# Mutants of a minibinder for a putative alkylmercury lyase

The target is a putative alkylmercury lyase from Actinomycetota, shown here as a sequence that may be one domain of it.

Target sequence: MEITLLYFDGCPNWKVADQRLQLLAAEHRELTVIHQLVETPEQAIDVGFFGSPSLQLNGADLFAEPDSQVGLACRRYNTPDGYEGAPTLSQLRAALAVE

Starting design, a minibinder of 82 residues: RRKKKRELIEEYKKFIKYQREYAEKKFGDSETLEQFFNSHENQLRQIEEEDDETDEEEIYDYFYANKKQMEKYIDMLERRRR

Structure prediction before any mutation:
Amino acid sequence: MEITLLYFDGCPNWKVADQRLQLLAAEHRELTVIHQLVETPEQAIDVGFFGSPSLQLNGADLFAEPDSQVGLACRRYNTPDGYEGAPTLSQLRAALAVE
Amino acid sequence: RRKKKRELIEEYKKFIKYQREYAEKKFGDSETLEQFFNSHENQLRQIEEEDDETDEEEIYDYFYANKKQMEKYIDMLERRRR
């Protein structure tokens, strides 16, 4: 299972998302984390980048909402504790269907 | 806190407006350029609509990162025109 972490350099929270994904990959050998830098609006359109960080499985954003919009900007995630810069570990487990 | 958050938002609105006007004047209009600036404005609107519990320092960091990305993209466009 390949999970793509899309980001732009300088976004404050993509490293937090990466750390959480690496914890899951250590627990689940079937998970492979791929990093993909998005540098231009054209690239963002091509890959369906909804802001940094984004997480995709099979080319689809794991946290897409009906009003999600392609954009080369920082992304905020709605979590049980409010808006944060990355999904919580629990949200990642649920989205990836892992324990 | 609301006052300081509102000041950060207003400053960022002015920054986006300035960058959009500069880029349109220098490179002309395009759908890609329009979508780029619209996405930043939509992110700003989201932050305006969040409740007052959002940390002002966190908001500053987001705006700073977004400002740097806009400047980086514009610098890239200038390099292409050489």

Every structure here is a model, and whether a replacement strengthens, weakens or preserves binding is likewise computed, not measured.

## N66Y, Y73L, R80Q

The starting design is the first reference. Three replacements fall on its helix 3. N66 packs against the target's A73 and C74 and hydrogen-bonds to the backbone of C74. Y73 lies against the target's P41, and R80 only brushes T40 and E42. What happens when N66 becomes tyrosine, Y73 leucine and R80 glutamine?

Prediction: the mutant is expected to bind far more weakly, so the reference stays as it is. The model no longer places the binder reliably, leaving no new contacts to read. One possible reason is that tyrosine is much bulkier than asparagine and may not fit beside A73 and C74, but the three replacements cannot be separated.

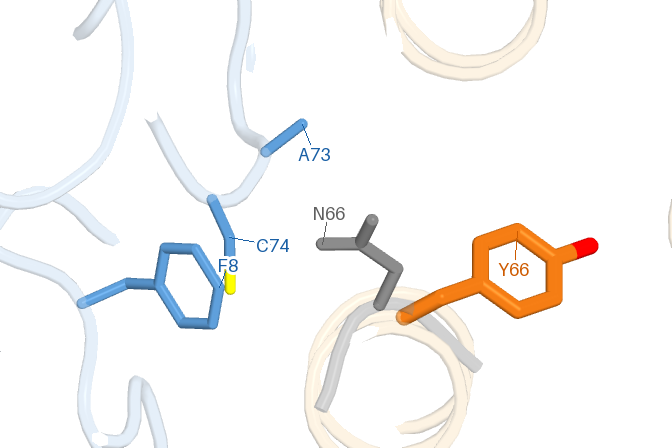
N66Y laid onto the reference's pose, with the old side chain gray, the new one orange and target residues F8, A73 and C74 blue. Dashes in these pictures mark polar contacts in a single prediction; a bond that most other predictions lack is treated as absent in the text.

## A65K, R80E

A65, on helix 3, makes only slight contact with the target's F8, G10, C11, P12 and C74. R80, near the end of the same helix, grazes T40 and E42. How does the design respond to a lysine at 65 and a glutamate at 80?

Prediction: the pair is predicted to be severely damaging, and the reference is kept. Again the model gives no dependable placement. R80E puts a negative charge near the target's own acidic E42, which may repel it. The long, charged lysine at 65 could be equally to blame.

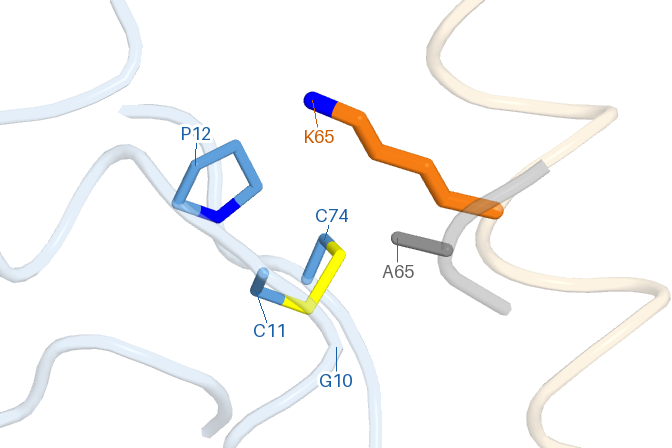
A65K beside target residues G10, C11, P12 and C74.

## A65L, M76A

This mutant puts a larger apolar side chain at 65, where alanine makes only slight contact. It also shortens M76, a helix 3 residue that packs on the target's T40. Does the extra bulk at one site make up for the loss at the other?

Prediction: predicted affinity is lower, and the reference does not change. L65 does gain packing on the target's P12 and C74, but A76 has no lasting contact. Elsewhere, the binder's S39 loses its packing on G71. The likely inference is that losing methionine's reach toward T40 costs more than leucine gains, though the two changes come together.

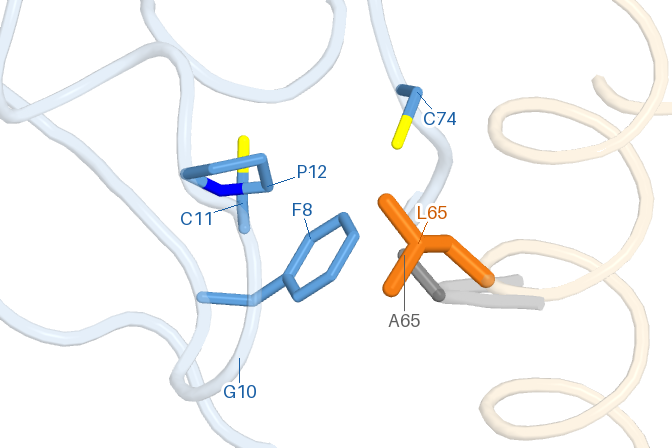
A65L beside target residues F8, G10, C11, P12 and C74.

## Q46K, D51E

Q46, near the end of helix 2, packs on the target's R76. D51, in the loop that follows, has no lasting contact. What do a lysine at 46 and a glutamate at 51 do?

Prediction: this mutant is predicted to boost binding, and both replacements are carried into the new reference. K46 packs on the target's Y83 as well as R76, while E51 still touches nothing steadily. Lysine's longer side chain probably helps it reach Y83. Nearby, the binder's Q43 now packs on R75 and hydrogen-bonds to the backbone of F50, having given up the backbone of C74.

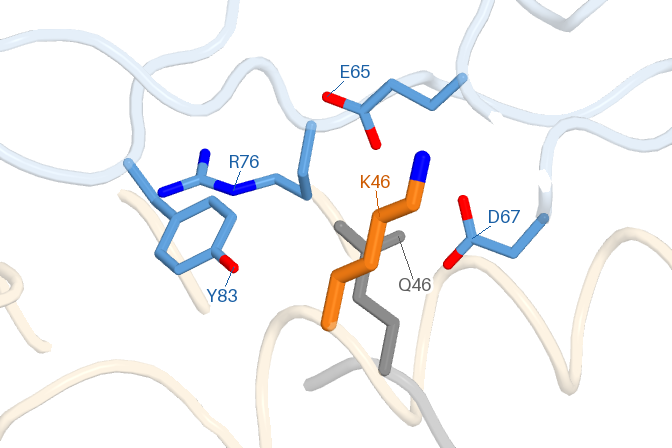
Q46K beside target residues E65, D67, R76 and Y83.

## Q35R, Y73H

Q35, on helix 2, packs on the target's I45, and Y73, on helix 3, packs on P41. Can arginine and histidine take over these places?

Prediction: the predicted effect is strongly negative, so the reference holds. Surprisingly, R35 still packs on I45 and H73 still packs on P41. The only listed loss is the hydrogen bond from the binder's Q43 to the backbone of F50, which hardly accounts for so large a drop. A charged arginine is perhaps a poor partner for greasy I45, but the contacts do not settle it.

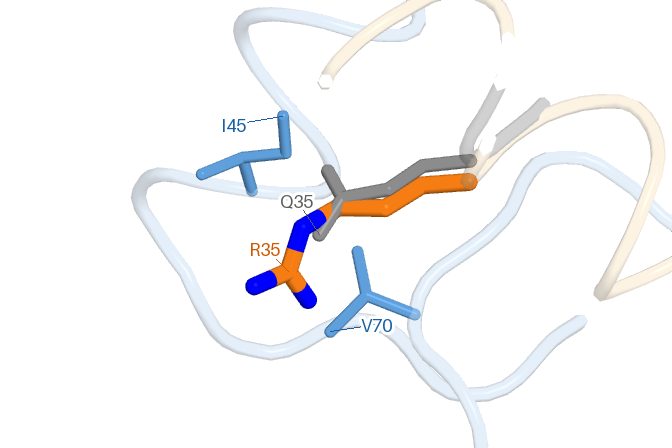
Q35R beside target residues I45 and V70.

## T32L, K46Y

T32, at the start of helix 2, packs on the target's P41, E42 and I45. K46, now part of the reference, packs on R76 and Y83. What follows if T32 becomes leucine and K46 tyrosine?

Prediction: the mutant is expected to have reduced affinity, and K46 and T32 both stay. Y46 keeps its packing and adds a hydrogen bond to the target's D67, while L32 no longer reaches I45. The binder's Q43 also loses its contacts with F50 and R75. Tyrosine lacks lysine's positive charge, which may matter beside acidic D67, but L32 may share the blame.

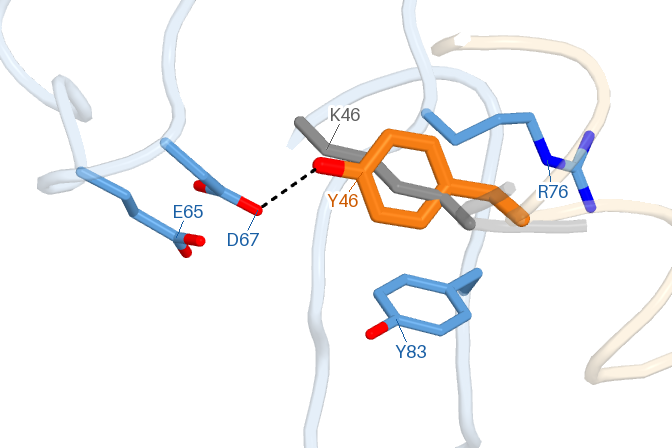
K46Y beside target residues E65, D67, R76 and Y83.

## E49K, E58R

E49, on helix 2, merely brushes the target's Y83. E58, at the start of helix 3, forms a salt bridge with R76. Both replacements reverse a charge. Is the binder sensitive to that?

Prediction: the change is tolerated, with predicted affinity about the same, and the reference is retained. R58 turns to the target's E84 for a salt bridge and hydrogen-bonds to the backbones of D81 and Y83. K49 makes no lasting contact. With both acidic and basic target residues near position 58, a side chain of either charge can probably find a partner.

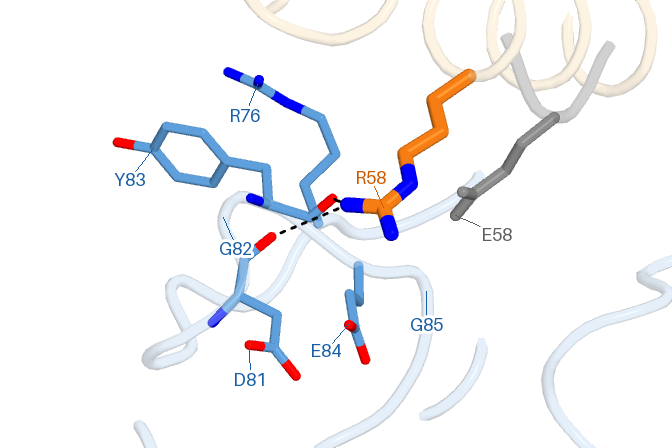
E58R beside target residues R76, D81, G82, Y83, E84 and G85.

## N38D, M76S

N38, on helix 2, lightly touches the target's Q69, and M76 packs on T40. How does the binder fare with aspartate at 38 and serine at 76?

Prediction: the two replacements together are predicted to diminish binding, so neither is kept. D38 touches Q69 as lightly as before, but S76 loses T40. K46 gains a salt bridge with the target's D67, yet this does not rescue the mutant. Serine is probably too short and polar to stand in for methionine, though D38 may contribute.

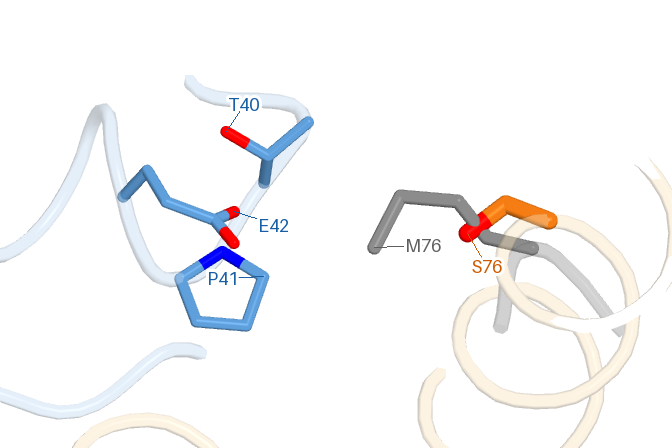
M76S beside target residues T40, P41 and E42.

## K46W, E49W, Y62Q

K46 packs on the target's R76 and Y83, and E49 grazes Y83. Y62, on helix 3, packs on C74 and R76 and hydrogen-bonds to the backbone of C74. What if the first two become tryptophan and the third glutamine?

Prediction: predicted affinity is far lower, and the reference is unchanged. The model finds no placement it can trust, so the new side chains cannot be interpreted. Two bulky rings in place of two charged side chains may be more than this edge can accommodate, but Y62Q cannot be judged from this combination.

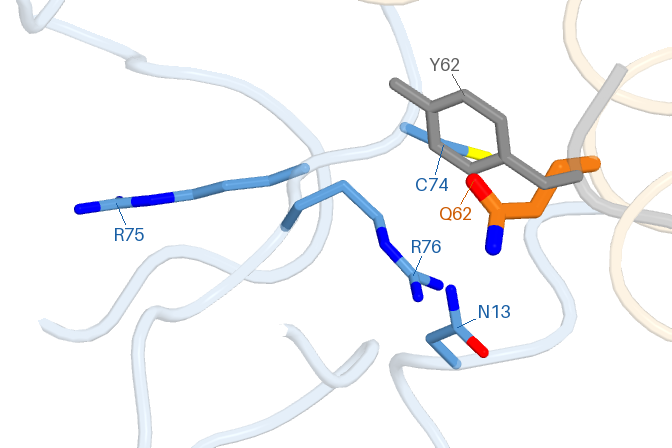
Y62Q, from this triple mutant, beside target residues N13, C74, R75 and R76.

## E10K, Q43L, Y62Q

Here Y62Q appears in different company. E10, on helix 1, does not touch the target. Q43, on helix 2, packs on the target's R75 and hydrogen-bonds to the backbones of F50 and R76. Do lysine at 10, leucine at 43 and glutamine at 62 work together?

Prediction: the mutant is predicted to be advantageous, and all three replacements join the reference. L43 packs on the target's C74 and R76. Q62 still packs on both, and adds hydrogen bonds to N13, R76 and the backbone of R75. Apolar leucine plausibly suits C74, while glutamine suits the polar surroundings of 62. The share of each is unknown.

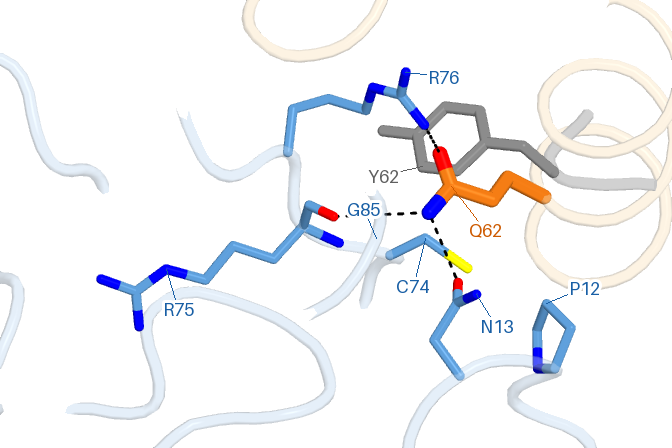
Y62Q beside target residues P12, N13, C74, R75, R76 and G85.

## H40Q, N66S

H40, on helix 2, hydrogen-bonds to the backbone of the target's L72 and packs on A73. N66, on helix 3, packs on A73 and C74 and hydrogen-bonds to the backbone of C74. What changes with glutamine at 40 and serine at 66?

Prediction: the pair is expected to enhance affinity, and both replacements are carried forward. Q40 keeps the hydrogen bond to L72 but not the packing on A73, and S66 has no steady contact at all. The contacts therefore do not explain the gain. Smaller side chains may relieve crowding around A73, but that is only a guess.

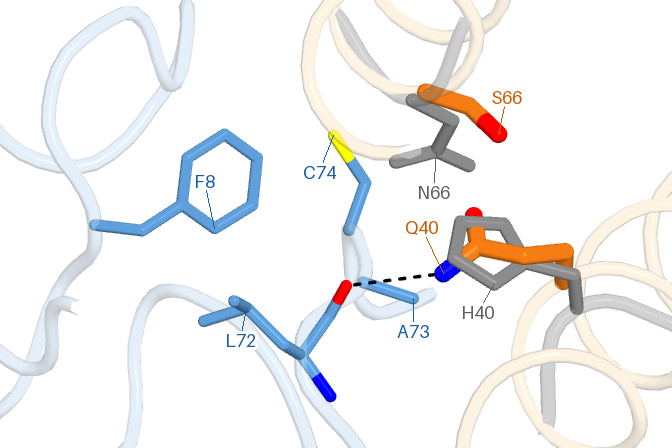
H40Q and N66S beside target residues F8, L72, A73 and C74.

## N38Y, I47T, A65S

N38's own backbone hydrogen-bonds to the target's Q69. I47, also on helix 2, packs on R76, and A65 now packs on F8. Can these sites take tyrosine, threonine and serine?

Prediction: binding is predicted to fall sharply, and the reference is kept. No believable placement emerges. Tyrosine is much larger than asparagine and may crowd the surface near Q69, but nothing here isolates it from the other two.

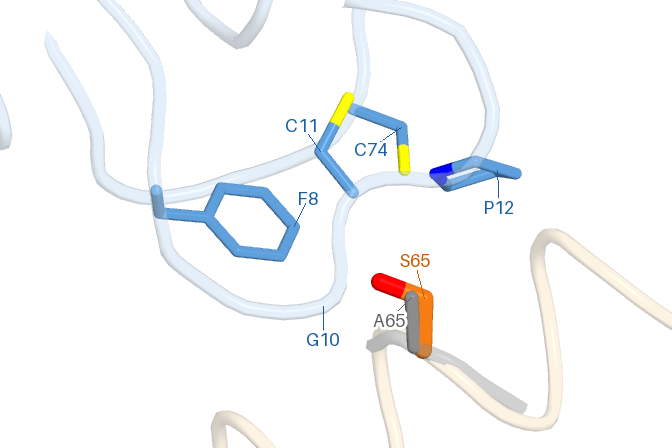
A65S laid onto the reference's pose, beside target residues F8, G10, C11, P12 and C74.

## E58D, A65P, R80A

E58 pairs with the target's R76 in a salt bridge and hydrogen-bonds to the backbone of G85. A65 packs on F8, and R80 now forms a salt bridge with E42. What is the effect of aspartate, proline and alanine at these three helix 3 positions?

Prediction: the mutant is predicted to be badly damaging, so the reference stands. The model again loses confidence in where the binder sits. Proline commonly disrupts helices, which makes A65P a likely contributor, but removing R80's charge may also hurt.

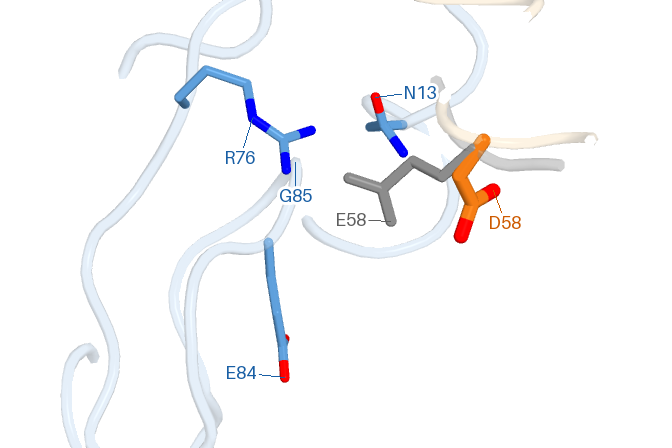
E58D laid onto the reference's pose, beside target residues N13, R76, E84 and G85.

## Q35W, Q40I, Q69M

Q35 packs on the target's I45, Q40 hydrogen-bonds to the backbone of L72, and Q69, on helix 3, packs on F8 and L72. All three glutamines give way to less polar side chains. Does a greasier surface bind better?

Prediction: no, the predicted loss is large, and the reference keeps its glutamines. W35 spreads over the target's P41, I45, V70, G71 and L72, and M69 holds its old contacts, but I40 barely meets L72 and A73. Isoleucine cannot replace glutamine's side-chain hydrogen bond, a plausible cost, though W35's bulk may also be at fault.

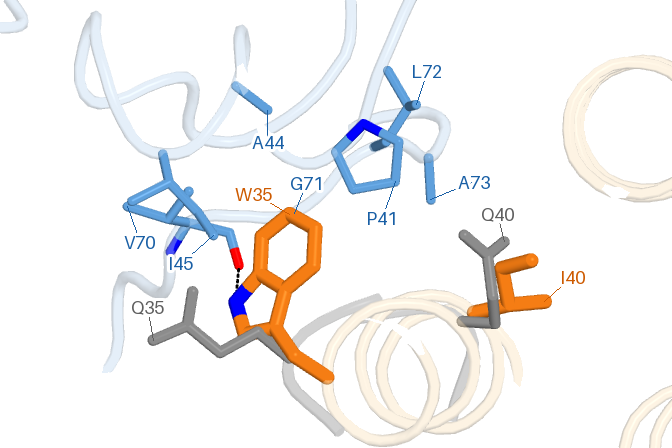
Q35W and Q40I beside target residues P41, A44, I45, V70, G71, L72 and A73.

## F36L, R45H, Y73V

F36, on helix 2, packs on the target's P41 and L72, and Y73 packs on P41 from helix 3. R45 just touches D67. Are leucine, histidine and valine adequate substitutes?

Prediction: predicted binding is much weaker, leaving the reference as it was. The binder's position can no longer be modelled with confidence. Two aromatic rings near P41 are lost at once, which may remove much of the apolar grip there, although R45H is not ruled out.

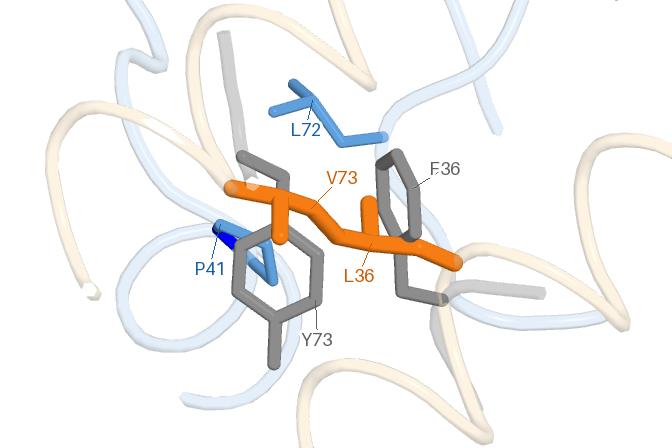
F36L and Y73V laid onto the reference's pose, beside target residues P41 and L72.

## E58L, E78K

E58 has its salt bridge with the target's R76 and its hydrogen bond to the backbone of G85. E78, further along helix 3, touches nothing. Does position 58 need its charge?

Prediction: the effect is predicted to be neutral, and the reference is not replaced. L58 packs on the target's E84 and G85, while K78 remains without contact. New packing probably offsets the lost salt bridge.

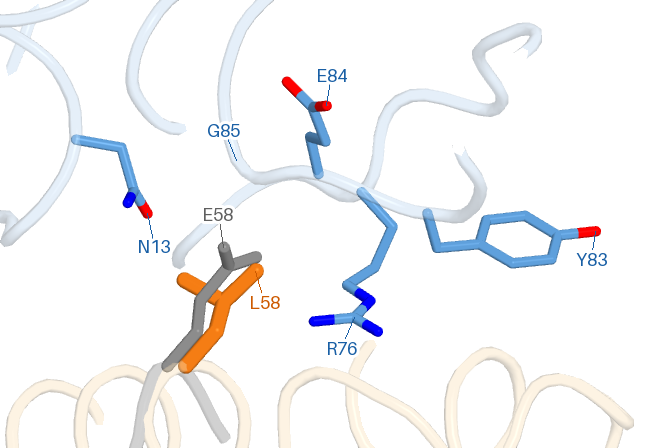
E58L beside target residues N13, R76, Y83, E84 and G85.

## K26T, Q35T

K26, on helix 1, is away from the target, and Q35 packs on I45. What does threonine do at both?

Prediction: affinity is predicted to hold steady, and the reference remains. T35 packs on the target's I45 and also V70, while T26 makes no contact. A small, uncharged side chain seems sufficient beside I45.

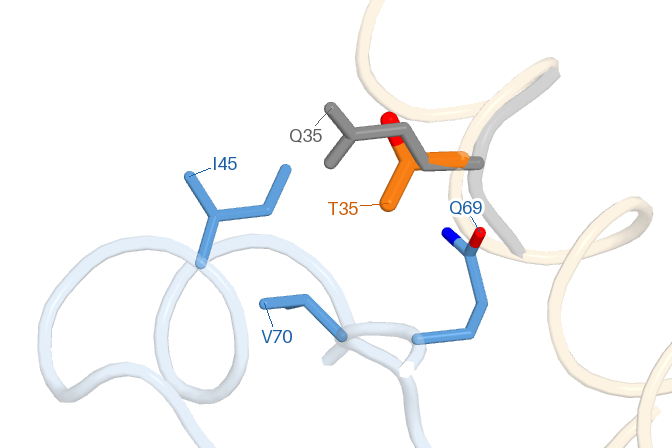
Q35T beside target residues I45, Q69 and V70.

## S39G, E58N

S39, on helix 2, packs on the target's G71, and E58 holds R76 and the backbone of G85. Can glycine and asparagine serve instead?

Prediction: the mutant is tolerated without a clear gain or loss, so the reference is final. G39 has only light contact with Q69, V70, G71 and A73. N58 hydrogen-bonds to the target's N13 and R76, so a polar, uncharged side chain can apparently still engage this corner.

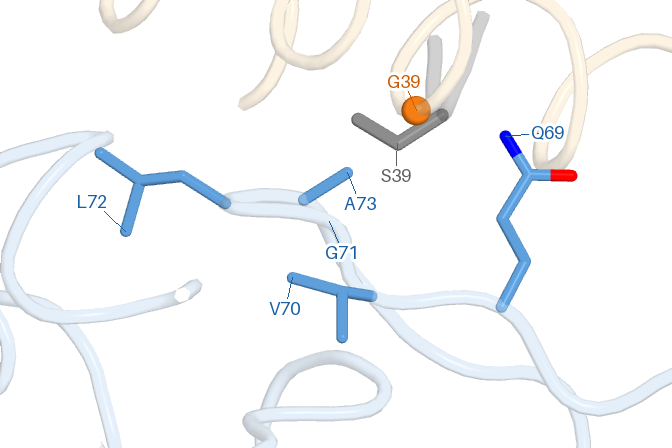
S39G beside target residues Q69, V70, G71, L72 and A73.

## The final design

The best design carries E10K, H40Q, Q43L, Q46K, D51E, Y62Q and N66S, and is predicted to bind far more strongly than the starting design.

Final design: RRKKKRELIKEYKKFIKYQREYAEKKFGDSETLEQFFNSQENLLRKIEEEEDETDEEEIYDQFYASKKQMEKYIDMLERRRR

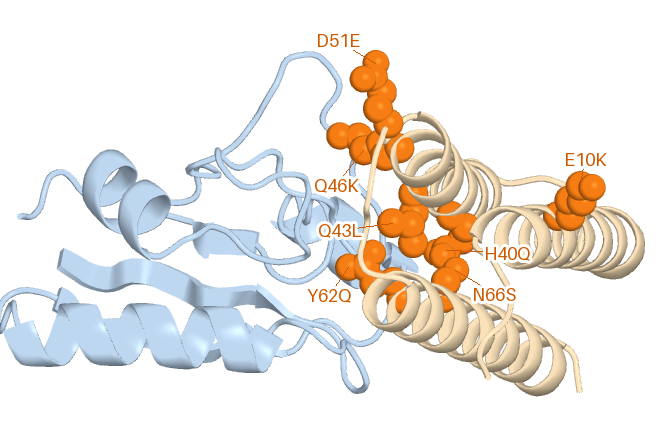
The whole final complex, with the target pale blue, the binder pale orange and the side chains that differ from the start as orange spheres.

## What this target wants from a binder

The predictions favor a binder whose helices 2 and 3 share the work. Around the target's P41 and L72, they favor aromatic residues at F36 and Y73: every mutant that loses the ring at 73, or swaps it for histidine, fares far worse, though always alongside other changes. M76 should stay long and apolar to cover T40, since alanine and serine both accompany losses.

Near the target's C74 and R76, leucine at 43 and glutamine at 62 belong to a favorable combination. Lysine at 46 suits the region of D67, R76 and Y83, whereas tyrosine and tryptophan there appear only in weaker mutants. Position 58 is forgiving: arginine, leucine and asparagine all hold their own, each with a different set of contacts.

At 35, a modest, uncharged side chain is the safer choice beside I45, because threonine is tolerated while the mutants with arginine or tryptophan fail. Glutamine at 40 keeps a hydrogen bond to the backbone of L72, and a small serine at 66 is compatible with the best design. Alanine at 65 is best left alone, as none of its replacements appears in a successful mutant. The same is true of arginine at 80, which can pair with E42.

What to avoid, then, is bulk in tight places, proline within helix 3, and the assumption that more contact means better binding. The tryptophan at 35 touches more of the target in a much weaker mutant, while the serine at 66 touches less in a better one.